User: How can a nanobody grip a surface that is mostly greasy and offers few polar side chains to pair with? The target is a polyhydroxyalkanoic acid system family protein from Sphingomonas.

Target sequence: MSVPVTIDVPHSLGRDRARERMKARVGDLAGHMPGAVGEVHASWPSDYEMALEIGVMGQRIPARMEVQDTVVRVHVSLPPMLAMFSGMIGAAVRSGGEKMLEDHSKA

Starting nanobody: EVQLVESGGGLVQPGGSLRLSCAASGGSSSNGLYGWFRQAPGKEREFVAAIMAAFGMTAYADSVKGRFTISADNSKNTAYLQMNSLKPEDTAVYYCAKGRGNNYDDWGQGTLVTVSS

In silico complex, binder last:
């Protein structure tokens, strides 16, 4: 049984630049996460949809990102023992995603 | 296999404070996910607080928010529950648990907290 969490991460890159940024940075995801995070596996089922499997505490946590022009919509499925943290997890995903998708050419 | 030992329970007057400890030993669990649960006589076990220390995340039952604080010391493999402003309804056996897989799978034997005049 899993608990769905949906997070919209706003950005100003446009969907093509956002997609390229995500492709470039997906390999760095494990390095930006606490040591409790194990393997991160990524795939692209379609041109603007990325699928992740994140190893955390012996669990595989599936996440799916829909890349859009002004937002990346993130869907995470949490195991029941982490459900009490869903609000904090959502906030962390939004904050981290905004940083990843930051438009450095504009201040 | 992980062994969990709670300590710090006892008798305290309403409005008082106690600090519970949960020492983990054995096994290779280093994820820092600890939970505190409690069971009053004649009632079902209920969630009190949880910490996912590796991510700096905490969660609390509504009945204890603002009064209880969970923390962890990873160097000692120990979690703590600071209980302030205690009420008679906090009287229960308090259990520490660690998460593994989908569930809280490892449990201590419990420590009794009695809040009474």
């Amino acid at each position: 049984m899993s608990v769905p969490v949906t997070i919209d991460v706003p950005h100003s890159l446009g969907r093509d630049r956002a997609r390229e940024r995500m492709k470039a940075r997906v390999g760095d995801l494990a390095g930006h996460m606490p040591g409790a995070v194990g393997e991160v596996h990524a795939s692209w089922p379609s041109d603007y949809e990325m699928a992740l499997e994140i190893g955390v505490m012996g669990q595989r946590i599936p996440a799916r990102m829909e890349v859009q022009d002004t937002v990346v919509r993130v869907h995470v499925s949490l195991p029941p023992m982490l459900a009490m943290f869903s609000g904090m997890i959502g906030a962390a995903v939004r904050s981290g995603g905004e940083k990843m998708l930051e438009d450095h050419s504009k201040a | 296999e992980v062994q969990l030992v709670e300590s710090g329970g006892g008798l305290v007057q309403p409005g008082g404070s106690l600090r519970l400890s949960c020492a983990a030993s054995g096994g290779s669990s280093s994820n820092g996910l600890y939970g505190w649960f409690r069971q009053a006589p004649g009632k079902e076990r209920e969630f009190v607080a949880a910490i996912m220390a590796a991510f700096g995340m905490t969660a609390y039952a509504d009945s204890v928010k603002g009064r209880f604080t969970i923390s962890a010391d990873n160097s000692k493999n120990t979690a703590y529950l600071q209980m302030n402003s205690l009420k008679p309804e906090d009287t229960a056996v308090y259990y520490c648990a660690k998460g593994r897989g989908n569930n809280y799978d490892d449990w201590g034997q419990g420590t009794l907290v009695t809040v009474s005049s």

Expert: It has to match shapes, burying hydrocarbon without stranding polar groups. The target presents a helical face (Met81, Leu82, Met84, Phe85, Met88, Ile89) beside strand and loop residues, including Ala36, Val56, Met57, Gln59 and Pro79. Every structure and binding effect described here is a computed prediction, not a measurement. Numbering runs sequentially along each chain and follows no antibody scheme.

User: What do the binder swaps R100T and N103V do to the starting design, our parent sequence?

Expert: They bring a predicted loss. In CDR3, Arg100 and Asn103 only graze target Met81, and the mutant cannot be placed reliably. Such slight contacts do not explain the result, though two β-branched residues might alter the loop's shape.

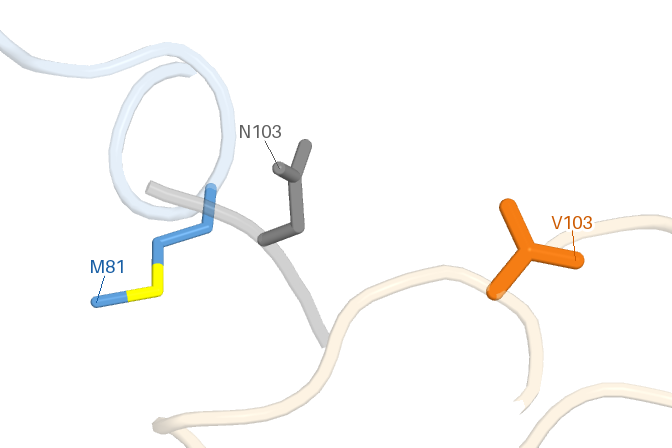
N103V near target Met81, overlaid on the parent's pose, with the old side chain gray, the new one orange and target residues blue. Throughout, dashed lines are the polar contacts of just the one model drawn; the text counts only contacts that most of the models share.

User: What about A54I with Y104I?

Expert: This mutant underperforms in silico, and its pose is uncertain. Binder Ala54 sits at the fringe of target Pro34 and Ala36, while Tyr104 rests against target Met81 and Met84. Losing the broad ring could uncover those methionines, or isoleucine could crowd position 54.

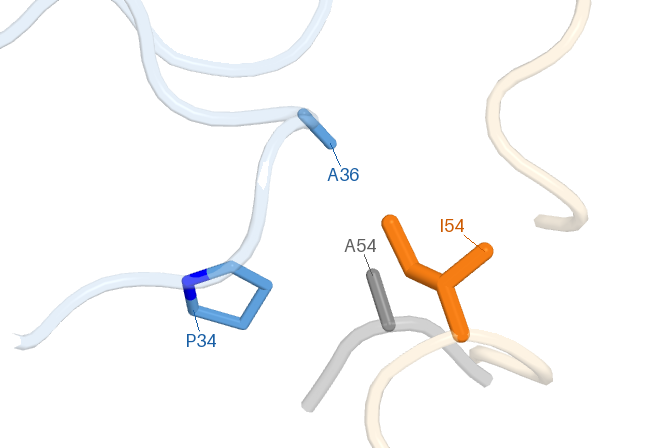
A54I beside target Pro34 and Ala36.

User: And F55D with T58V?

Expert: The predicted effect is negative, with no dependable placement. In CDR2, Phe55 lies against target Pro34, Val37 and Val56, while Thr58 skims target Phe85 and Met88. Aspartate plausibly suits that nonpolar patch poorly, since burying a charge means stripping away its water.

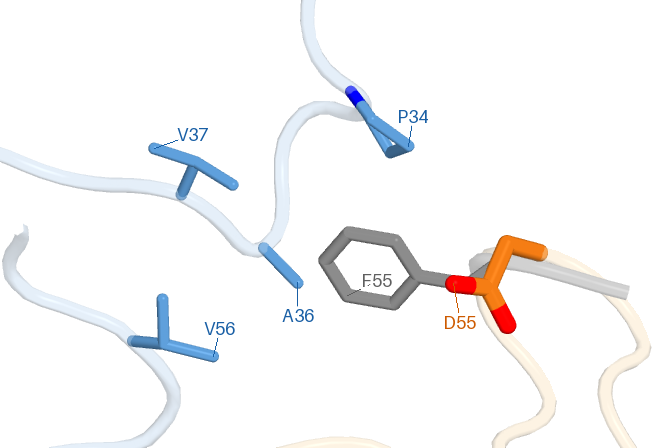
F55D overlaid on the parent's pose, with target Pro34, Ala36, Val37 and Val56.

User: How does L33Q with I51F fare?

Expert: It gives a predicted loss and an unresolved binding mode. Leu33 in CDR1 meets target Met81 and Phe85, which offer little to glutamine's amide. Binder Ile51 hardly reaches target Phe85, but a bulky ring there might disturb the nanobody's own packing.

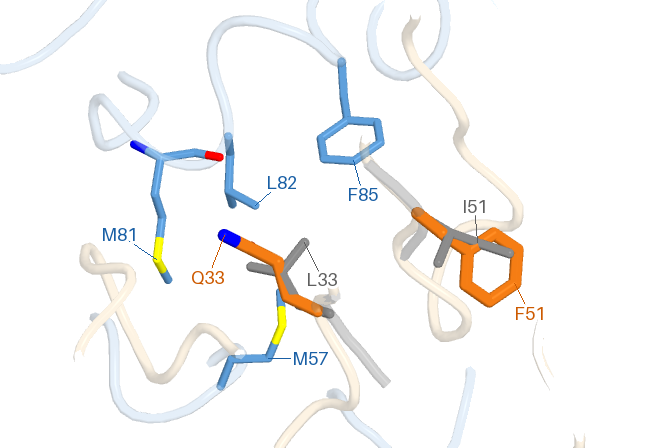
L33Q and I51F overlaid on the parent's pose, with target Met57, Met81, Leu82 and Phe85.

User: Suppose the swaps are N31T and F55H.

Expert: The pair underperforms in silico, without a trustworthy pose. In the parent, Asn31 leans on target Met57 and Phe55 covers the patch around target Val37. Histidine keeps a ring but is more polar, which may matter, although the threonine could also be responsible.

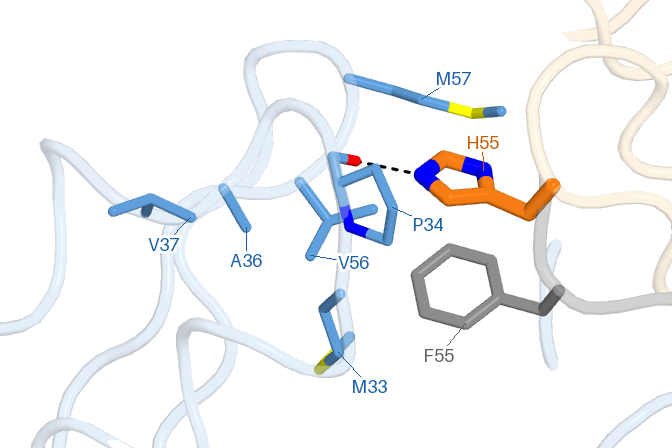
F55H among target Pro34, Ala36, Val37 and Val56.

User: What happens with I51V and F55P?

Expert: A loss is predicted, and the complex is again ill defined. Valine trims a binder residue that scarcely meets target Phe85. Proline removes the ring that touches target Pro34, Val37 and Val56, and its rigid backbone may distort CDR2.

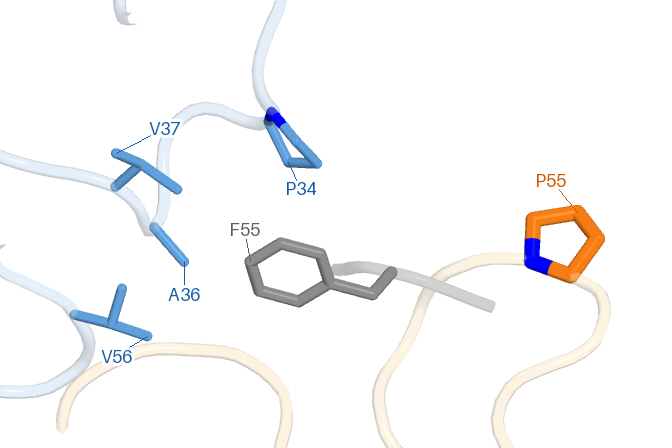
F55P overlaid on the parent's pose, near target Pro34, Ala36, Val37 and Val56.

User: How about M57L with G101L?

Expert: Predicted binding is essentially unchanged, so the parent stays. Binder Leu57 keeps methionine's contacts with target Phe85, Met88 and Ile89. Binder Gly101 makes a backbone hydrogen bond to target Gln59, whereas Leu101 nestles among target Val56, Met57, Gln59, Pro79 and Leu82 and bonds to the Met81 backbone. Binder Tyr104 loses target Met84, perhaps offsetting the added burial.

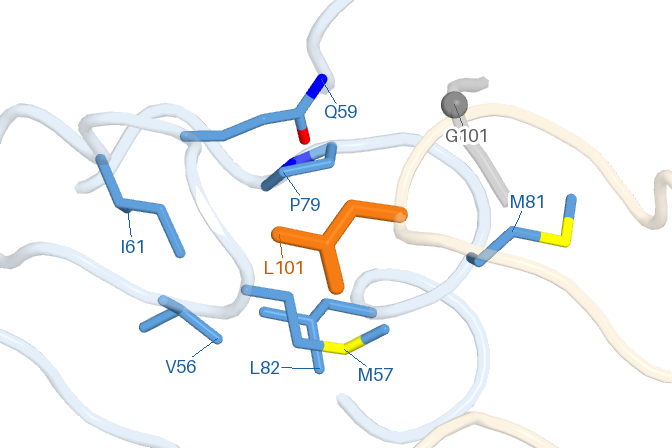
G101L among target Val56, Met57, Gln59, Pro79, Met81 and Leu82, with the old binder laid onto the new pose.

User: What comes of L33I and A59K?

Expert: A predicted gain, and both swaps enter the parent sequence. Binder Ile33 retains target Met81 and Phe85 and adds Met57. Lys59, like alanine, touches target Met84 and Phe85, probably through its hydrocarbon stem. Binder Gly101 gains a backbone hydrogen bond with target Met81, while Ala50 loses target Phe85 and Tyr104 loses target Met84. Neither swap can claim the gain alone.

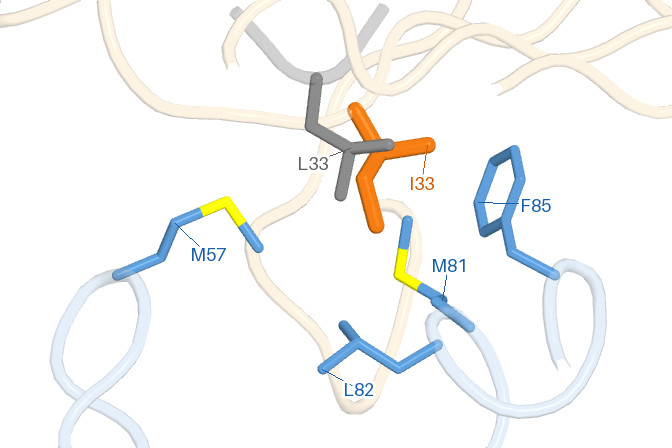
L33I facing target Met57, Met81, Leu82 and Phe85.

User: And I33L together with G56R?

Expert: The predicted effect is negative. Returning to leucine at binder position 33 gives up the contact with target Met57. Arg56, like the glycine before it, only brushes target Met88. The lost contact may matter, but so may the backbone freedom that glycine gives CDR2.

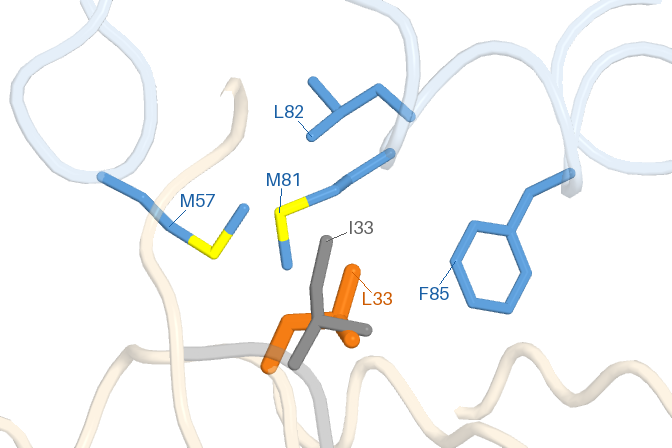
I33L beside target Met57, Met81, Leu82 and Phe85.

User: What do G32Y and N102M do?

Expert: Their predicted effect is neutral, and neither is kept. Binder position 32 stays at the margin of target Met57 despite its new ring. In this parent, Asn102 hydrogen-bonds to target Gln59, and methionine exchanges that for contact with target Pro80, possibly an even trade.

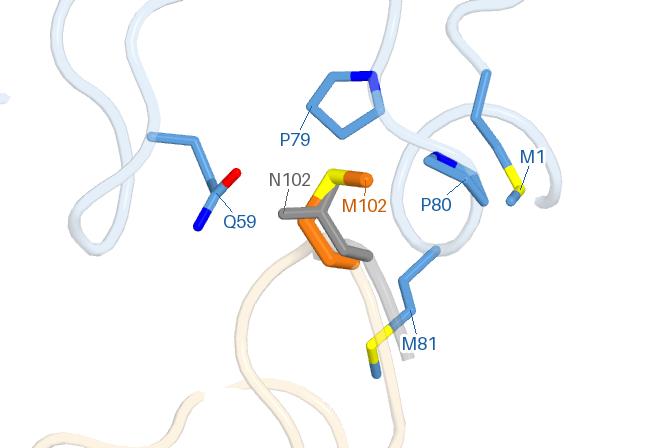
N102M near target Gln59, Pro79, Pro80 and Met81.

User: What if M57L is paired with N102D?

Expert: That mutant underperforms in silico. Binder Leu57 preserves the contacts with target Phe85, Met88 and Ile89, but Asp102 drops the hydrogen bond to target Gln59 and hovers near target Pro79, Pro80 and Met81. Binder Ala50 and Tyr104 regain their helix contacts, while Phe47 loses target Met84. An unpartnered charge is a plausible cause, though it is not isolated.

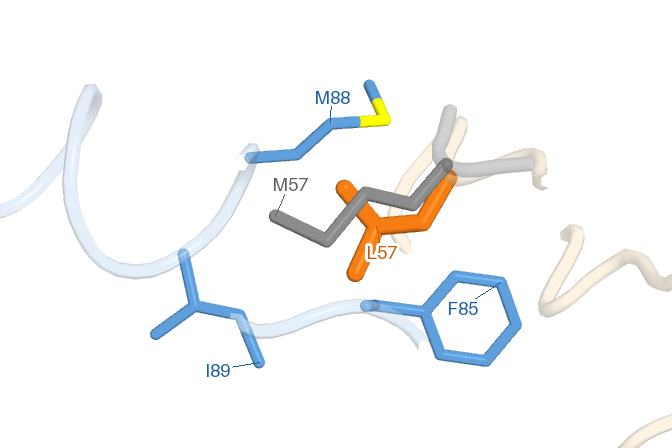
M57L against target Phe85, Met88 and Ile89.

User: How do I33A and G101V compare with the parent?

Expert: They produce a predicted loss. Binder Ile33 spans target Met57, Met81 and Phe85, whereas alanine only just reaches Met81. Val101 keeps the backbone hydrogen bond and adds contact with target Gln59 and Pro79, which perhaps cannot make up for the gap at position 33.

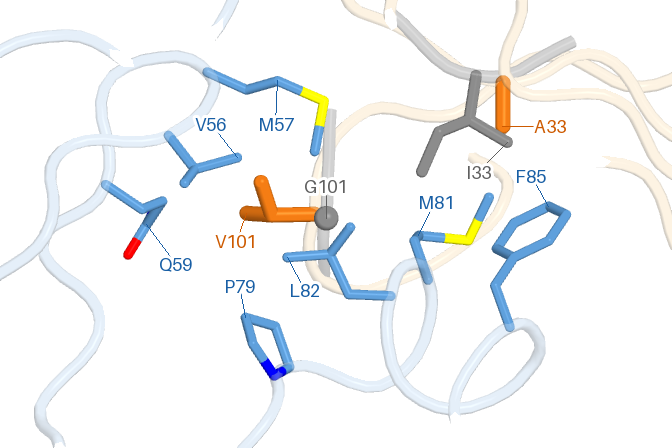
G101V and I33A with target Met57, Gln59, Pro79, Met81 and Phe85.

User: What about G101L with Y104W?

Expert: This mutant outperforms in silico and becomes the parent sequence. Binder Leu101 fills the hollow lined by target Val56, Met57, Gln59, Pro79 and Leu82, keeping the backbone bond to Met81. Trp104 covers both target Met81 and Met84, where tyrosine now reaches only Met81. Binder Ala50 regains target Phe85, though Ile33 loses target Met57 and Phe47 loses target Met84. Since the earlier Leu101 mutant is neutral, the benefit may depend on the residues accompanying it.

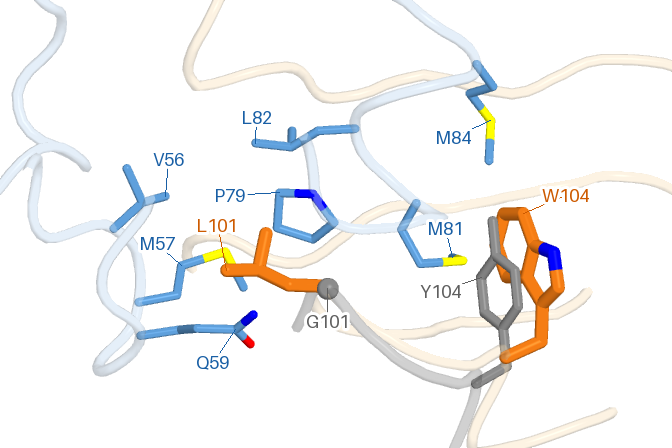
G101L and Y104W with target Val56, Met57, Gln59, Pro79, Met81, Leu82 and Met84.

User: What follows from M52P and L101G?

Expert: A large predicted loss. Glycine keeps the backbone bond to target Met81 but empties the hollow. Binder Met52 touches target Leu82 and Phe85, and proline retains only Phe85. Binder Phe55 also loses target Ala36 and Arg100 loses target Met57, although Ile33 regains it. Thinner packing in two loops, perhaps worsened by proline's rigidity, would account for the drop.

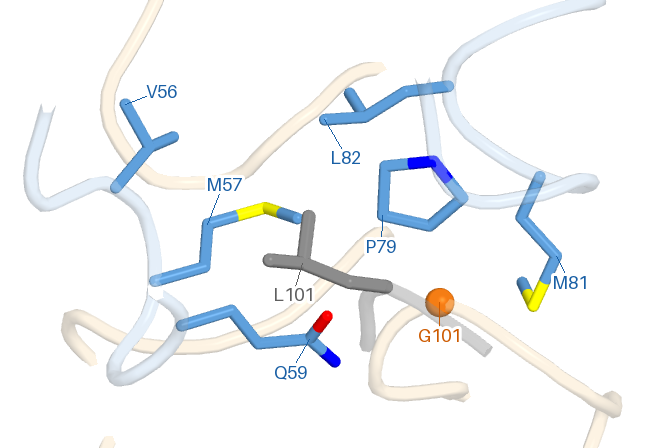
L101G with target Val56, Met57, Gln59, Pro79, Met81 and Leu82.

User: And T58I with L101M?

Expert: The predicted effect is negative. Binder position 58 remains peripheral to target Phe85 and Met88, and Met101 has the same partners and backbone bond as leucine. The contacts therefore offer no explanation, though flexible methionine may cost more to hold still.

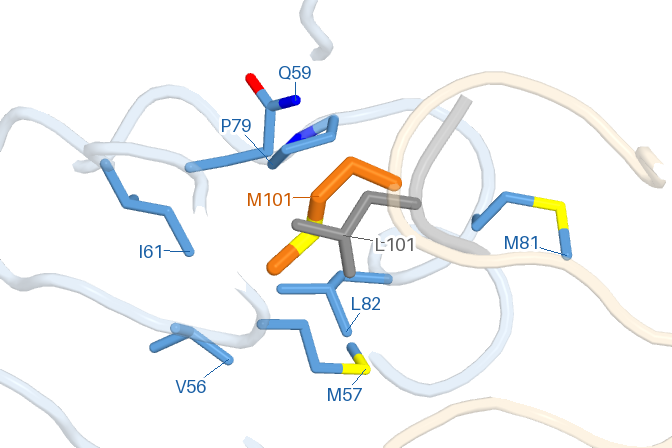
L101M among target Val56, Met57, Gln59, Pro79, Met81 and Leu82.

User: What if T58I comes with N31G?

Expert: There is no appreciable predicted change, so the parent stands. Binder Asn31 now just skims target Ala36 and Met57, and glycine skims Met57 alone. Ile58 stays peripheral, and binder Met57 loses target Met88. Isoleucine seems tolerated, which points tentatively to L101M in the preceding loss.

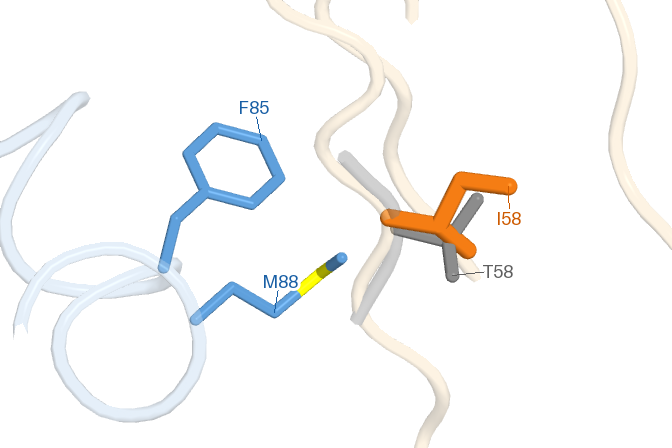
T58I near target Phe85 and Met88.

User: How do F55L and M57L fare?

Expert: They yield a predicted gain, and both are carried forward. Binder Phe55 touches target Pro34, Ala36, Val37 and Val56, but leucine keeps only Ala36. Leu57 holds target Phe85 and Ile89 while releasing Met88, and binder Met52 loses target Leu82. Shrinking contacts do not explain an improvement. Leucine at 55 may simply fit more comfortably while staying nonpolar and sparing the backbone, unlike the earlier replacements.

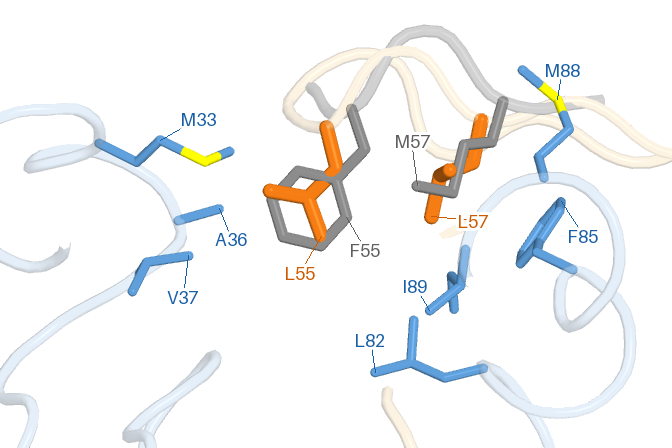
F55L and M57L with target Ala36, Val37, Phe85, Met88 and Ile89.

User: What about K59L with W104L?

Expert: The pair underperforms in silico. Binder Leu59 keeps lysine's contacts with target Met84 and Phe85, but Leu104 touches only Met81, where tryptophan also covers Met84. Binder Phe47 and Ala50 pick up target Met84, and Leu57 picks up target Met88, without rescuing the mutant. The missing ring may be the reason, or the loss of lysine's water-friendly tip.

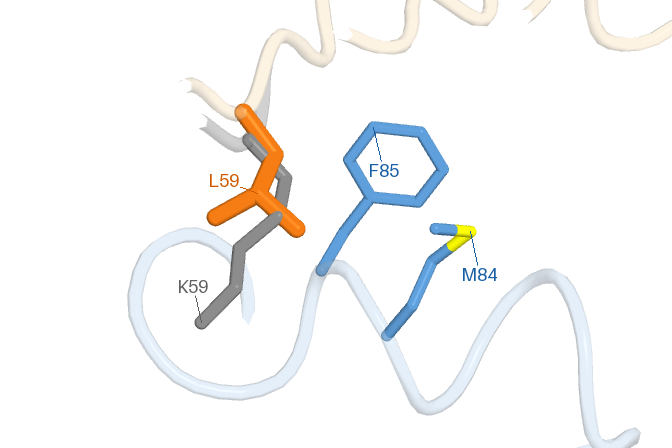
K59L beside target Met84 and Phe85.

User: Which design is best overall?

Expert: The one carrying L33I, F55L, M57L, A59K, G101L and Y104W. It shows a large predicted gain over the start, and its modelled interface is confident.

Final sequence: EVQLVESGGGLVQPGGSLRLSCAASGGSSSNGIYGWFRQAPGKEREFVAAIMAALGLTKYADSVKGRFTISADNSKNTAYLQMNSLKPEDTAVYYCAKGRLNNWDDWGQGTLVTVSS

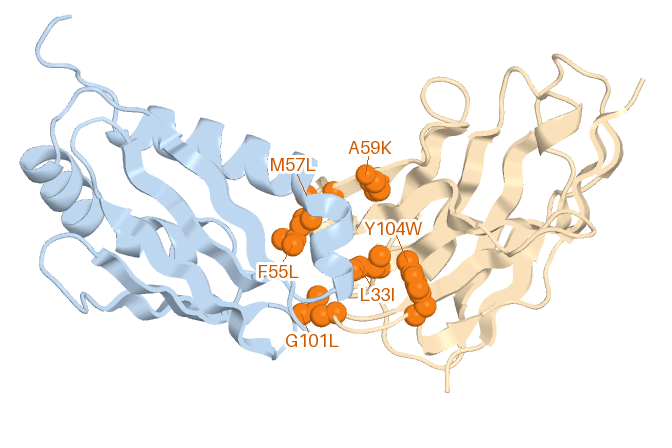
The final complex, with the target pale blue, the binder pale orange and side chains that differ from the start as orange spheres.

User: So what does this target want from a binder?

Expert: The predictions favor well-fitted nonpolar side chains anchored by a little hydrogen bonding, though the paired swaps make each individual preference an inference. In CDR3, they favor leucine at 101, filling the hollow beside target Leu82 and bonding to the Met81 backbone, with a broad aromatic at 104 over target Met81 and Met84. Binder Asn102 supplies a hydrogen bond to target Gln59, although methionine appears tolerated there.

Around target Phe85, they favor isoleucine at binder position 33, methionine at 52, leucine at 57 and lysine at 59, with leucine at 55 beside target Ala36. Binder positions 32 and 58 seem to gain little from extra bulk.

They disfavor mutants with small or polar residues at 33, aspartate at 55 or 102, histidine at 55, proline at 52 or 55, or an aliphatic residue at 104. More contacts alone do not ensure better predicted binding, so fit appears to matter as much as coverage.